How does a small antibody domain hold on to a mostly helical surface where greasy side chains lie among charged ones? It has to cover the hydrocarbon without stranding charges or backbone groups that were content in water. The target here is the ICEBs1 excisionase from Bacillota, and the binder is a nanobody. The structures and binding effects that follow all come from computation, and none has been measured.

Target sequence: MSRDRKIVNIDRKEDELSQITMLNAKDVQKILQVSQAKAYEIIRSLNMELKEKGFYVLQGKINKDYFEERFYGKG

Starting nanobody: EVQLVESGGGLVQTGDSLRLSCAASGSISRLYMEAWFRQAPGKQRELVARVLDDGDTGYADFAKVRFTISRDTAKQTVYLQMSSLRPEDTAVYYCAVFDSNGLYWGQGTQVTVSS

Modelled complex:
């Protein structure tokens, strides 16, 4: 039995597609000043949050907008 | 679930020192790091200092000389010792805990440094 998923929008705006930016482990290392191993742990934890919200994730990378929302906040 | 409470903020003069505290209640799972961030009016929140689960510390450039992060594991408390404070250090200081269950934030404590 497939689970209901919240898929916000299949028909995405072109501007959203062209501006999707992912952070890799080295980016997270710089921002948080952590080791590579720690950066991967943090990325995995943030991606688990996204998966629980029904979003697709890429192993070893984290959506830049989500990272910034979690760490810097937004209105 | 982890709840964080910051304390120790206040109004001080240029050159003063302050010690901020962040006490965690609840169970921290696998800790990745604890950190202090700050947000000045009209600016983005920025990392001040962080301490990893193994005790390794790291600092933003502006904090390297004047600020020290430390942890008391028995009390589940992290501290930020700030010295030689300047008006540009005026901000709300937020404590963060990142463990295997996610990222947790306190409500923040105001630090105001007058000239």

Numbering runs sequentially along each chain, not by an antibody scheme. Every swap is in the nanobody, and each variant is built on and compared with the incumbent, the best design so far.

Q: In CDR3, L103 lies against target R70 and F71, and its backbone hydrogen-bonds to R70. What does L103K do?

A: It is predicted to diminish binding greatly, and the complex can no longer be placed reliably. Lysine probably brings an unwelcome charge beside an arginine and an aromatic ring.

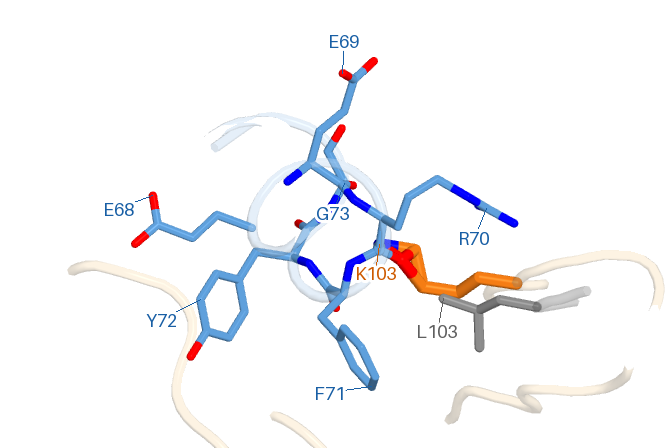
L103K near target R70 and F71, with the old side chain gray, the new one orange and target residues blue. Throughout, dashed lines are the polar contacts of just the one model drawn; some don't hold up in repeat predictions, and the text doesn't count them.

Q: Y32, in CDR1, rests on target K38, E41 and I42. What follows from Y32L?

A: The swap is predicted to boost binding and is carried forward. Leucine keeps E41 and I42, while binder R30 gains a salt bridge to E41, despite nearing target R44. The smaller side chain may let the loop settle differently.

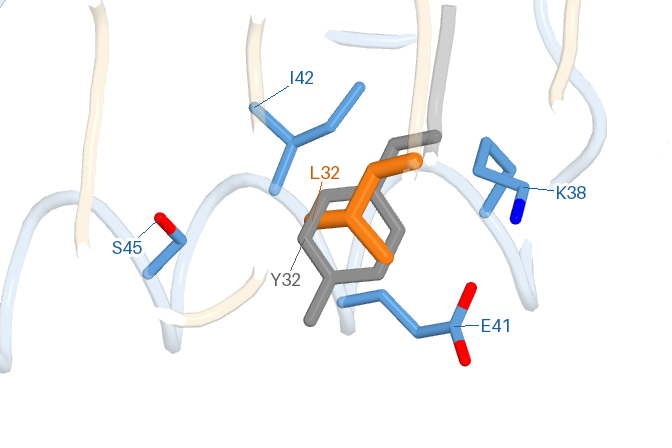
Y32L beside target K38, E41 and I42.

Q: R50, in CDR2, hydrogen-bonds to the backbone of target L32 and Q33. How does R50V fare?

A: Predicted binding is sharply diminished, with no dependable arrangement of the two chains. Valine's short hydrocarbon side chain cannot make those bonds, which likely anchor the loop.

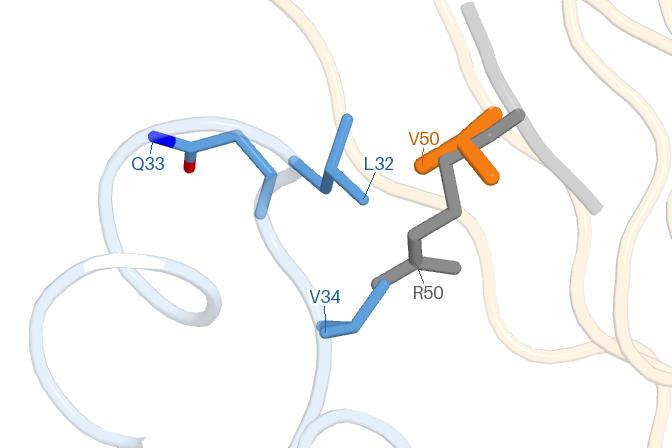
R50V with target L32, Q33 and V34.

Q: Besides covering target R70 and F71, L103 now makes backbone hydrogen bonds to both E49 and R70. What about L103Y?

A: This is predicted to diminish binding severely, leaving the docking uncertain. Tyrosine is uncharged, so the position may be sensitive to shape as well.

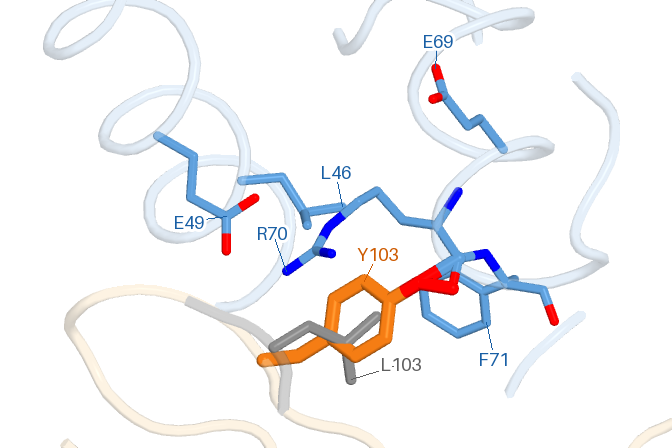
L103Y among target L46, E49, R70 and F71.

Q: R30, in CDR1, pairs with target E41 but sits near the like-charged R44. What happens with R30N?

A: The model predicts diminished binding. Asparagine makes no lasting contact, so in this incumbent the attraction may outweigh the repulsion.

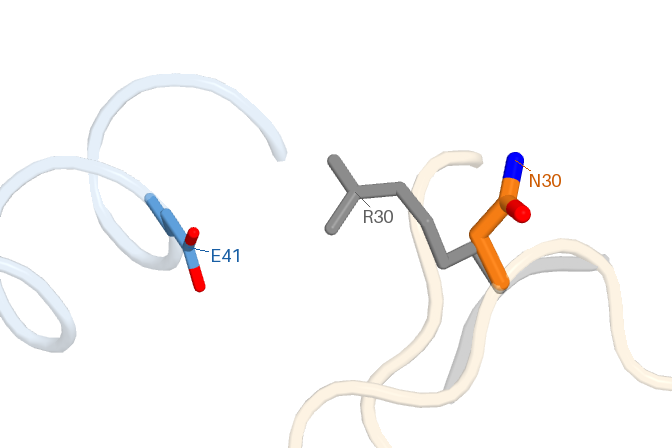
R30N and target E41.

Q: And R30T, at the same arginine that pairs with target E41?

A: It too is predicted to diminish binding. Threonine, also short and neutral, finds no steady partner, and R30 stays.

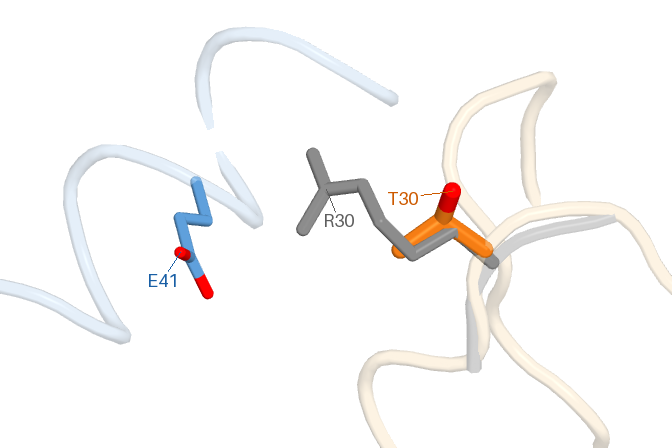
R30T and target E41.

Q: In CDR3, F98 covers target I42, S45, L46 and F71, while the backbone of D99 hydrogen-bonds to S45. What comes of F98Y/D99N?

A: Together they are predicted to diminish binding heavily, and no trustworthy binding mode emerges. A hydroxyl may suit this greasy patch poorly, but the lost charge could also matter, and the two cannot be separated.

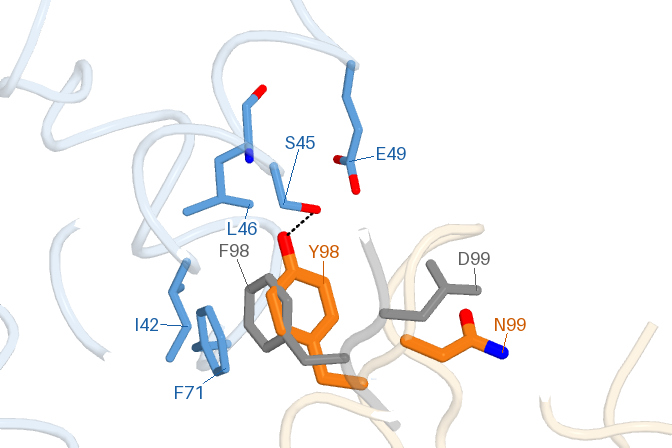
F98Y/D99N near target I42, S45, L46 and F71.

Q: In CDR2, L52 leans on target K38, and G58 grazes Q33. What does L52T/G58A bring?

A: A large boost in binding is predicted, and this variant becomes the incumbent. Both positions keep much the same contacts. Elsewhere, the backbone of binder L32 gains a hydrogen bond to K38, and binder D53 approaches the like-charged target E41. The loops may have shifted, but the contacts hardly explain so large a gain.

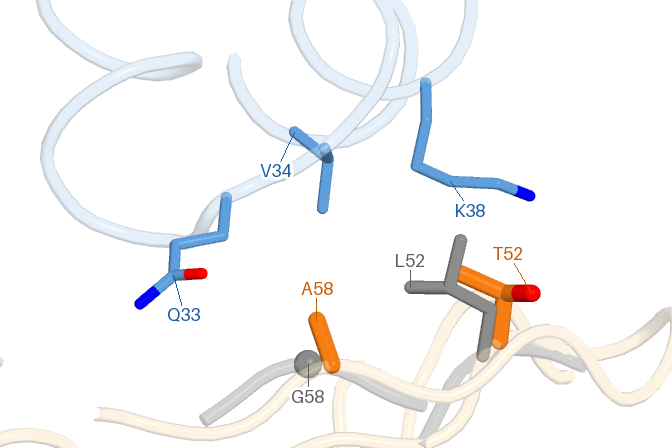
L52T/G58A with target Q33, V34 and K38.

Q: F98 now spreads over target L32, I42, L46 and F71. Where does F98V lead?

A: To a predicted boost in binding, so valine is kept. It touches only I42, but binder L32 gains contact with I42, and binder W105 with target R70. The new hydrogen bond to K38 disappears, as does the close approach of D53 to E41. Less bulk perhaps lets the neighbors seat better.

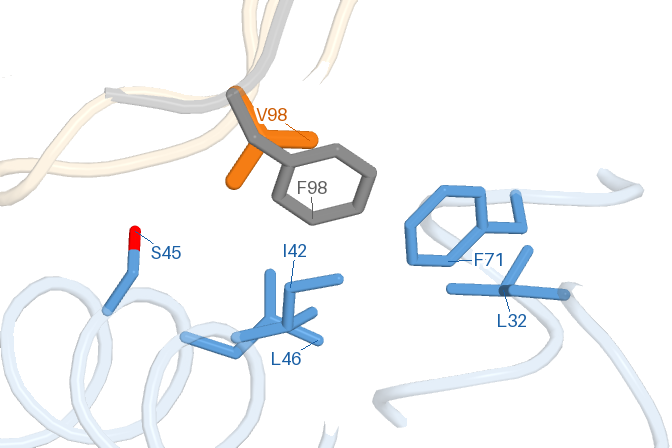
F98V facing target L32, I42, L46 and F71.

Q: A58 now rests against target Q33. What if A58G restores the glycine?

A: Predicted binding is essentially unchanged, and the incumbent keeps alanine. Glycine only brushes Q33. This suggests that L52T supplied most of the earlier paired gain, although the background now includes V98.

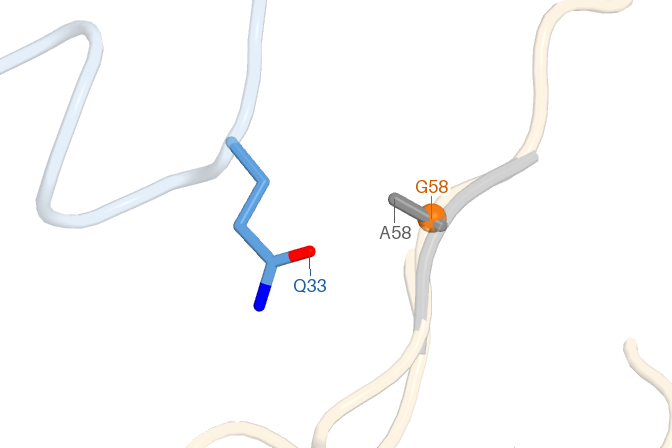
A58G beside target Q33.

Q: In this incumbent, L103 contacts target L46, R70 and F71, with backbone hydrogen bonds to E49 and R70. How does L103Y fare here?

A: Once more it is predicted to diminish binding greatly. Tyrosine retains those contacts and adds a hydrogen bond to the R70 backbone, while binder R45 gains contact with target G73. However, binder M33 loses target I42, and binder T52 loses target K38. The larger ring may tilt the nanobody, at a cost across the interface.

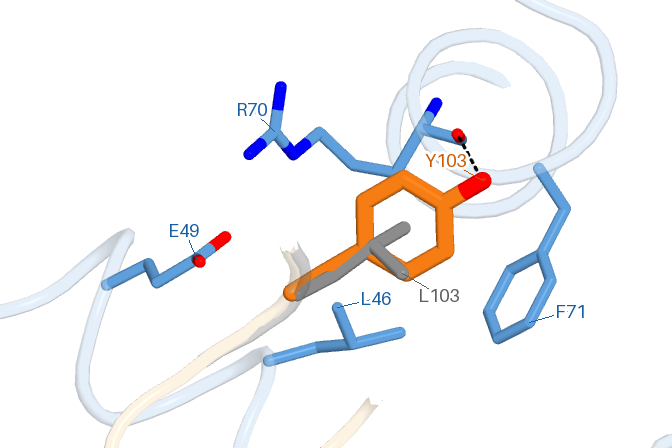
L103Y with target L46, E49, R70 and F71.

Q: S100, in CDR3, skims target S45 and M48. What is the effect of S100N?

A: Binding is predicted to hold level, so serine stays. Asparagine is just as peripheral, probably facing mostly water, though binder D53 again nears target E41.

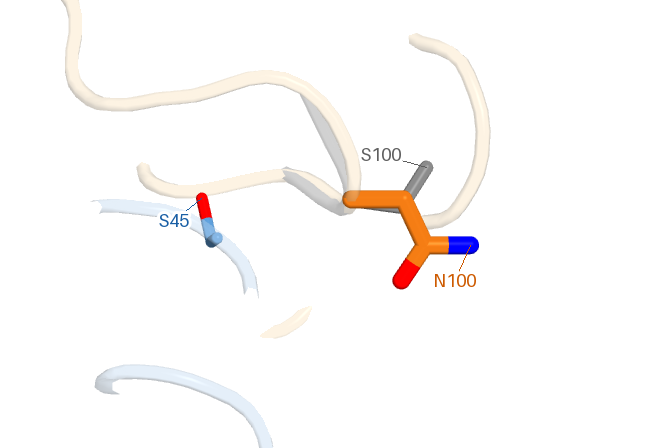
S100N near target S45.

Q: R30 still forms its salt bridge with target E41. What does R30H do?

A: It leaves predicted binding about where it was and is not adopted. Histidine has no steady contact, and binder W105 stops resting on target R70. The bridge seems dispensable here, so the earlier losses may reflect that earlier incumbent or the particular replacements.

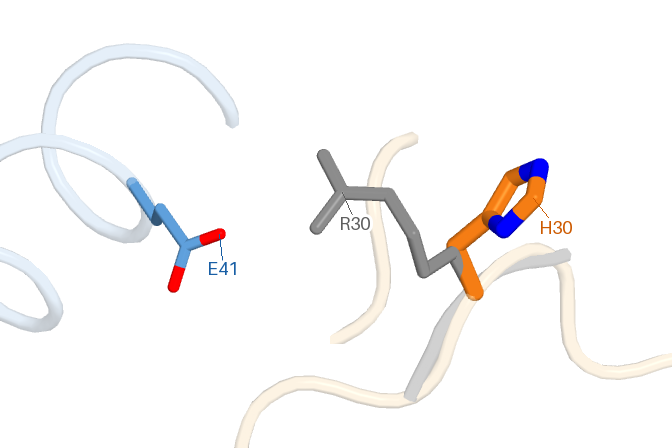
R30H and target E41.

Q: How does R30K compare with the arginine that bridges to target E41?

A: No real change in binding is predicted, and arginine remains. Lysine, also long and positive, preserves the bridge. Binder D53 nears E41, and W105 loses its side-on contact with target R70.

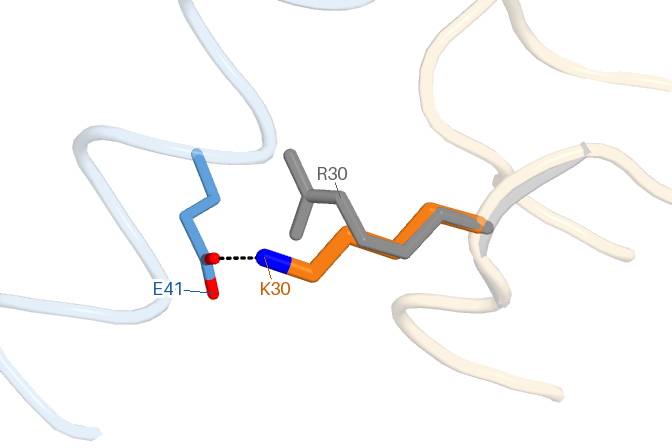
R30K and target E41.

Q: N101, in CDR3, lightly touches target S45, M48 and E49. What about N101R?

A: The prediction is for similar binding, so the incumbent stands. Arginine stays at the fringe, forming no salt bridge with E49, and binder W105 again eases off target R70. A nearby opposite charge does not guarantee a pairing.

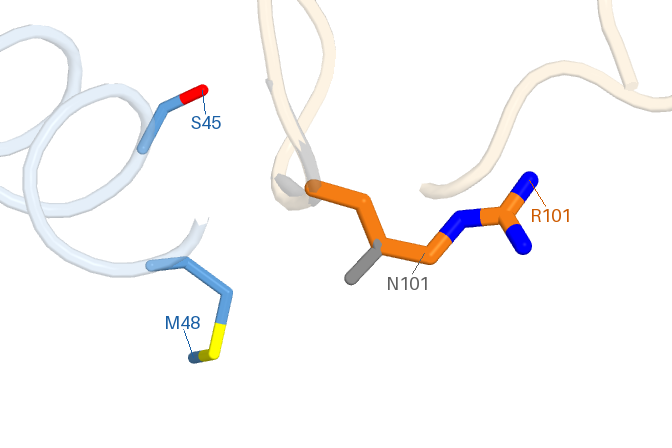
N101R near target S45 and M48.

Q: R50 bonds to the backbone of target L32 and Q33 and lies on V34, while D53, also in CDR2, pairs with target K38. What follows from R50K/D53F?

A: The pair is predicted to diminish binding steeply. Lysine touches Q33 and V34 but keeps only the Q33 hydrogen bond, and phenylalanine finds no stable partner. Binder L47 loses target L32, and binder Y59 loses its bond to Q33. Arginine's branched tip may be needed to span both backbone sites, but the lost salt bridge could equally be responsible.

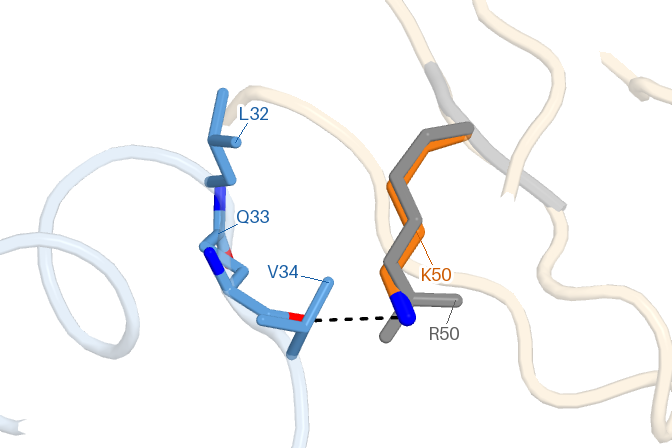
R50K with target L32, Q33 and V34.

Q: Y59, in CDR2, hydrogen-bonds through its backbone to target Q33. What happens with Y59I?

A: Predicted binding scarcely moves, and tyrosine is retained. Isoleucine only grazes Q33, and binder W105 loosens from target R70, so the Q33 bond appears to contribute little.

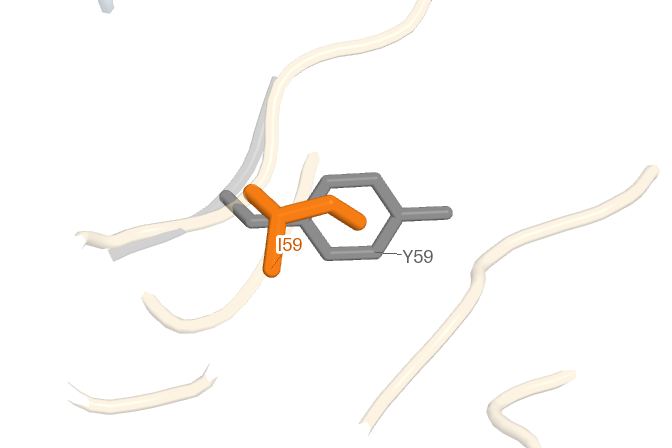
Y59I, with no target residue close enough to be drawn.

Q: Binder L32 rests on target E41 and I42, and N101 skims target S45, M48 and E49. What comes of L32H/N101T?

A: The variant is predicted to bind about as well, and neither swap is kept. Histidine gives up I42 but hydrogen-bonds to E41, while threonine stays peripheral. Binder G102 loses its backbone bond to S45, and binder D53 nears E41. Gains and losses may simply cancel.

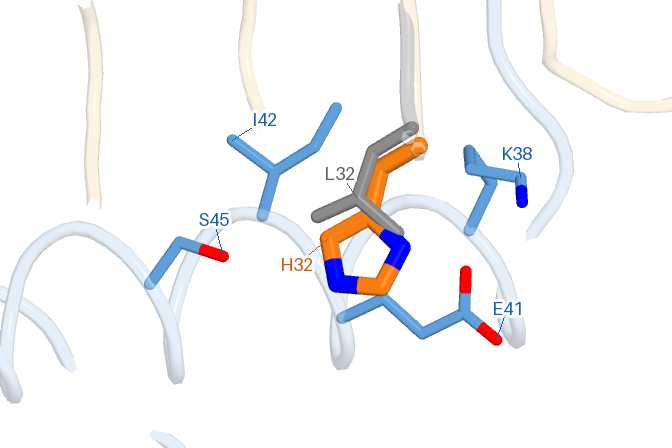
L32H beside target K38, E41 and I42.

The best design overall carries Y32L/L52T/G58A/F98V, which together are predicted to boost binding greatly over the start, with a confidently modelled interface.

Final nanobody: EVQLVESGGGLVQTGDSLRLSCAASGSISRLLMEAWFRQAPGKQRELVARVTDDGDTAYADFAKVRFTISRDTAKQTVYLQMSSLRPEDTAVYYCAVVDSNGLYWGQGTQVTVSS

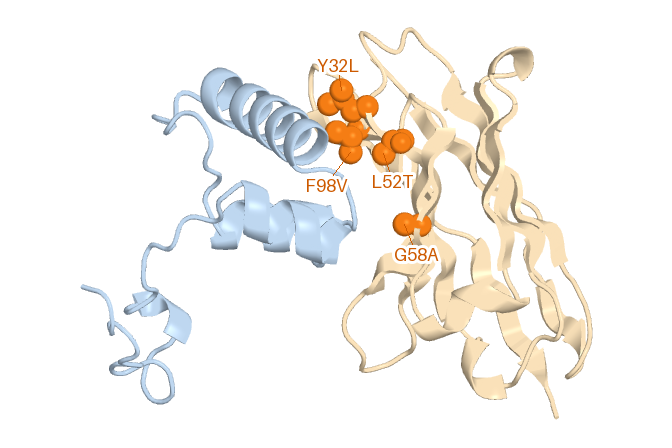
The whole final complex, target pale blue and binder pale orange, with side chains that differ from the start as orange spheres.

What, then, does this target want? The predictions favor modestly sized aliphatic side chains over its hydrophobic helical surface: binder L103 against target L46, R70 and F71, and binder V98 and L32 against target I42. Framework F37 and W105 also cover target F71, though neither was varied. In CDR2, the predictions favor R50 for the backbone of target L32 and Q33, with T52 and D53 beside target K38; the value of D53 alone is untested.

A long positive side chain at binder position 30 pairs with target E41 but seems optional in the best design, and positions 58, 59, 100 and 101 tolerate the swaps tried. The predictions argue against lysine or tyrosine at 103, valine at 50, and the pairs F98Y/D99N and R50K/D53F. On this surface, a larger side chain with more contacts of its own can still make the poorer predicted fit.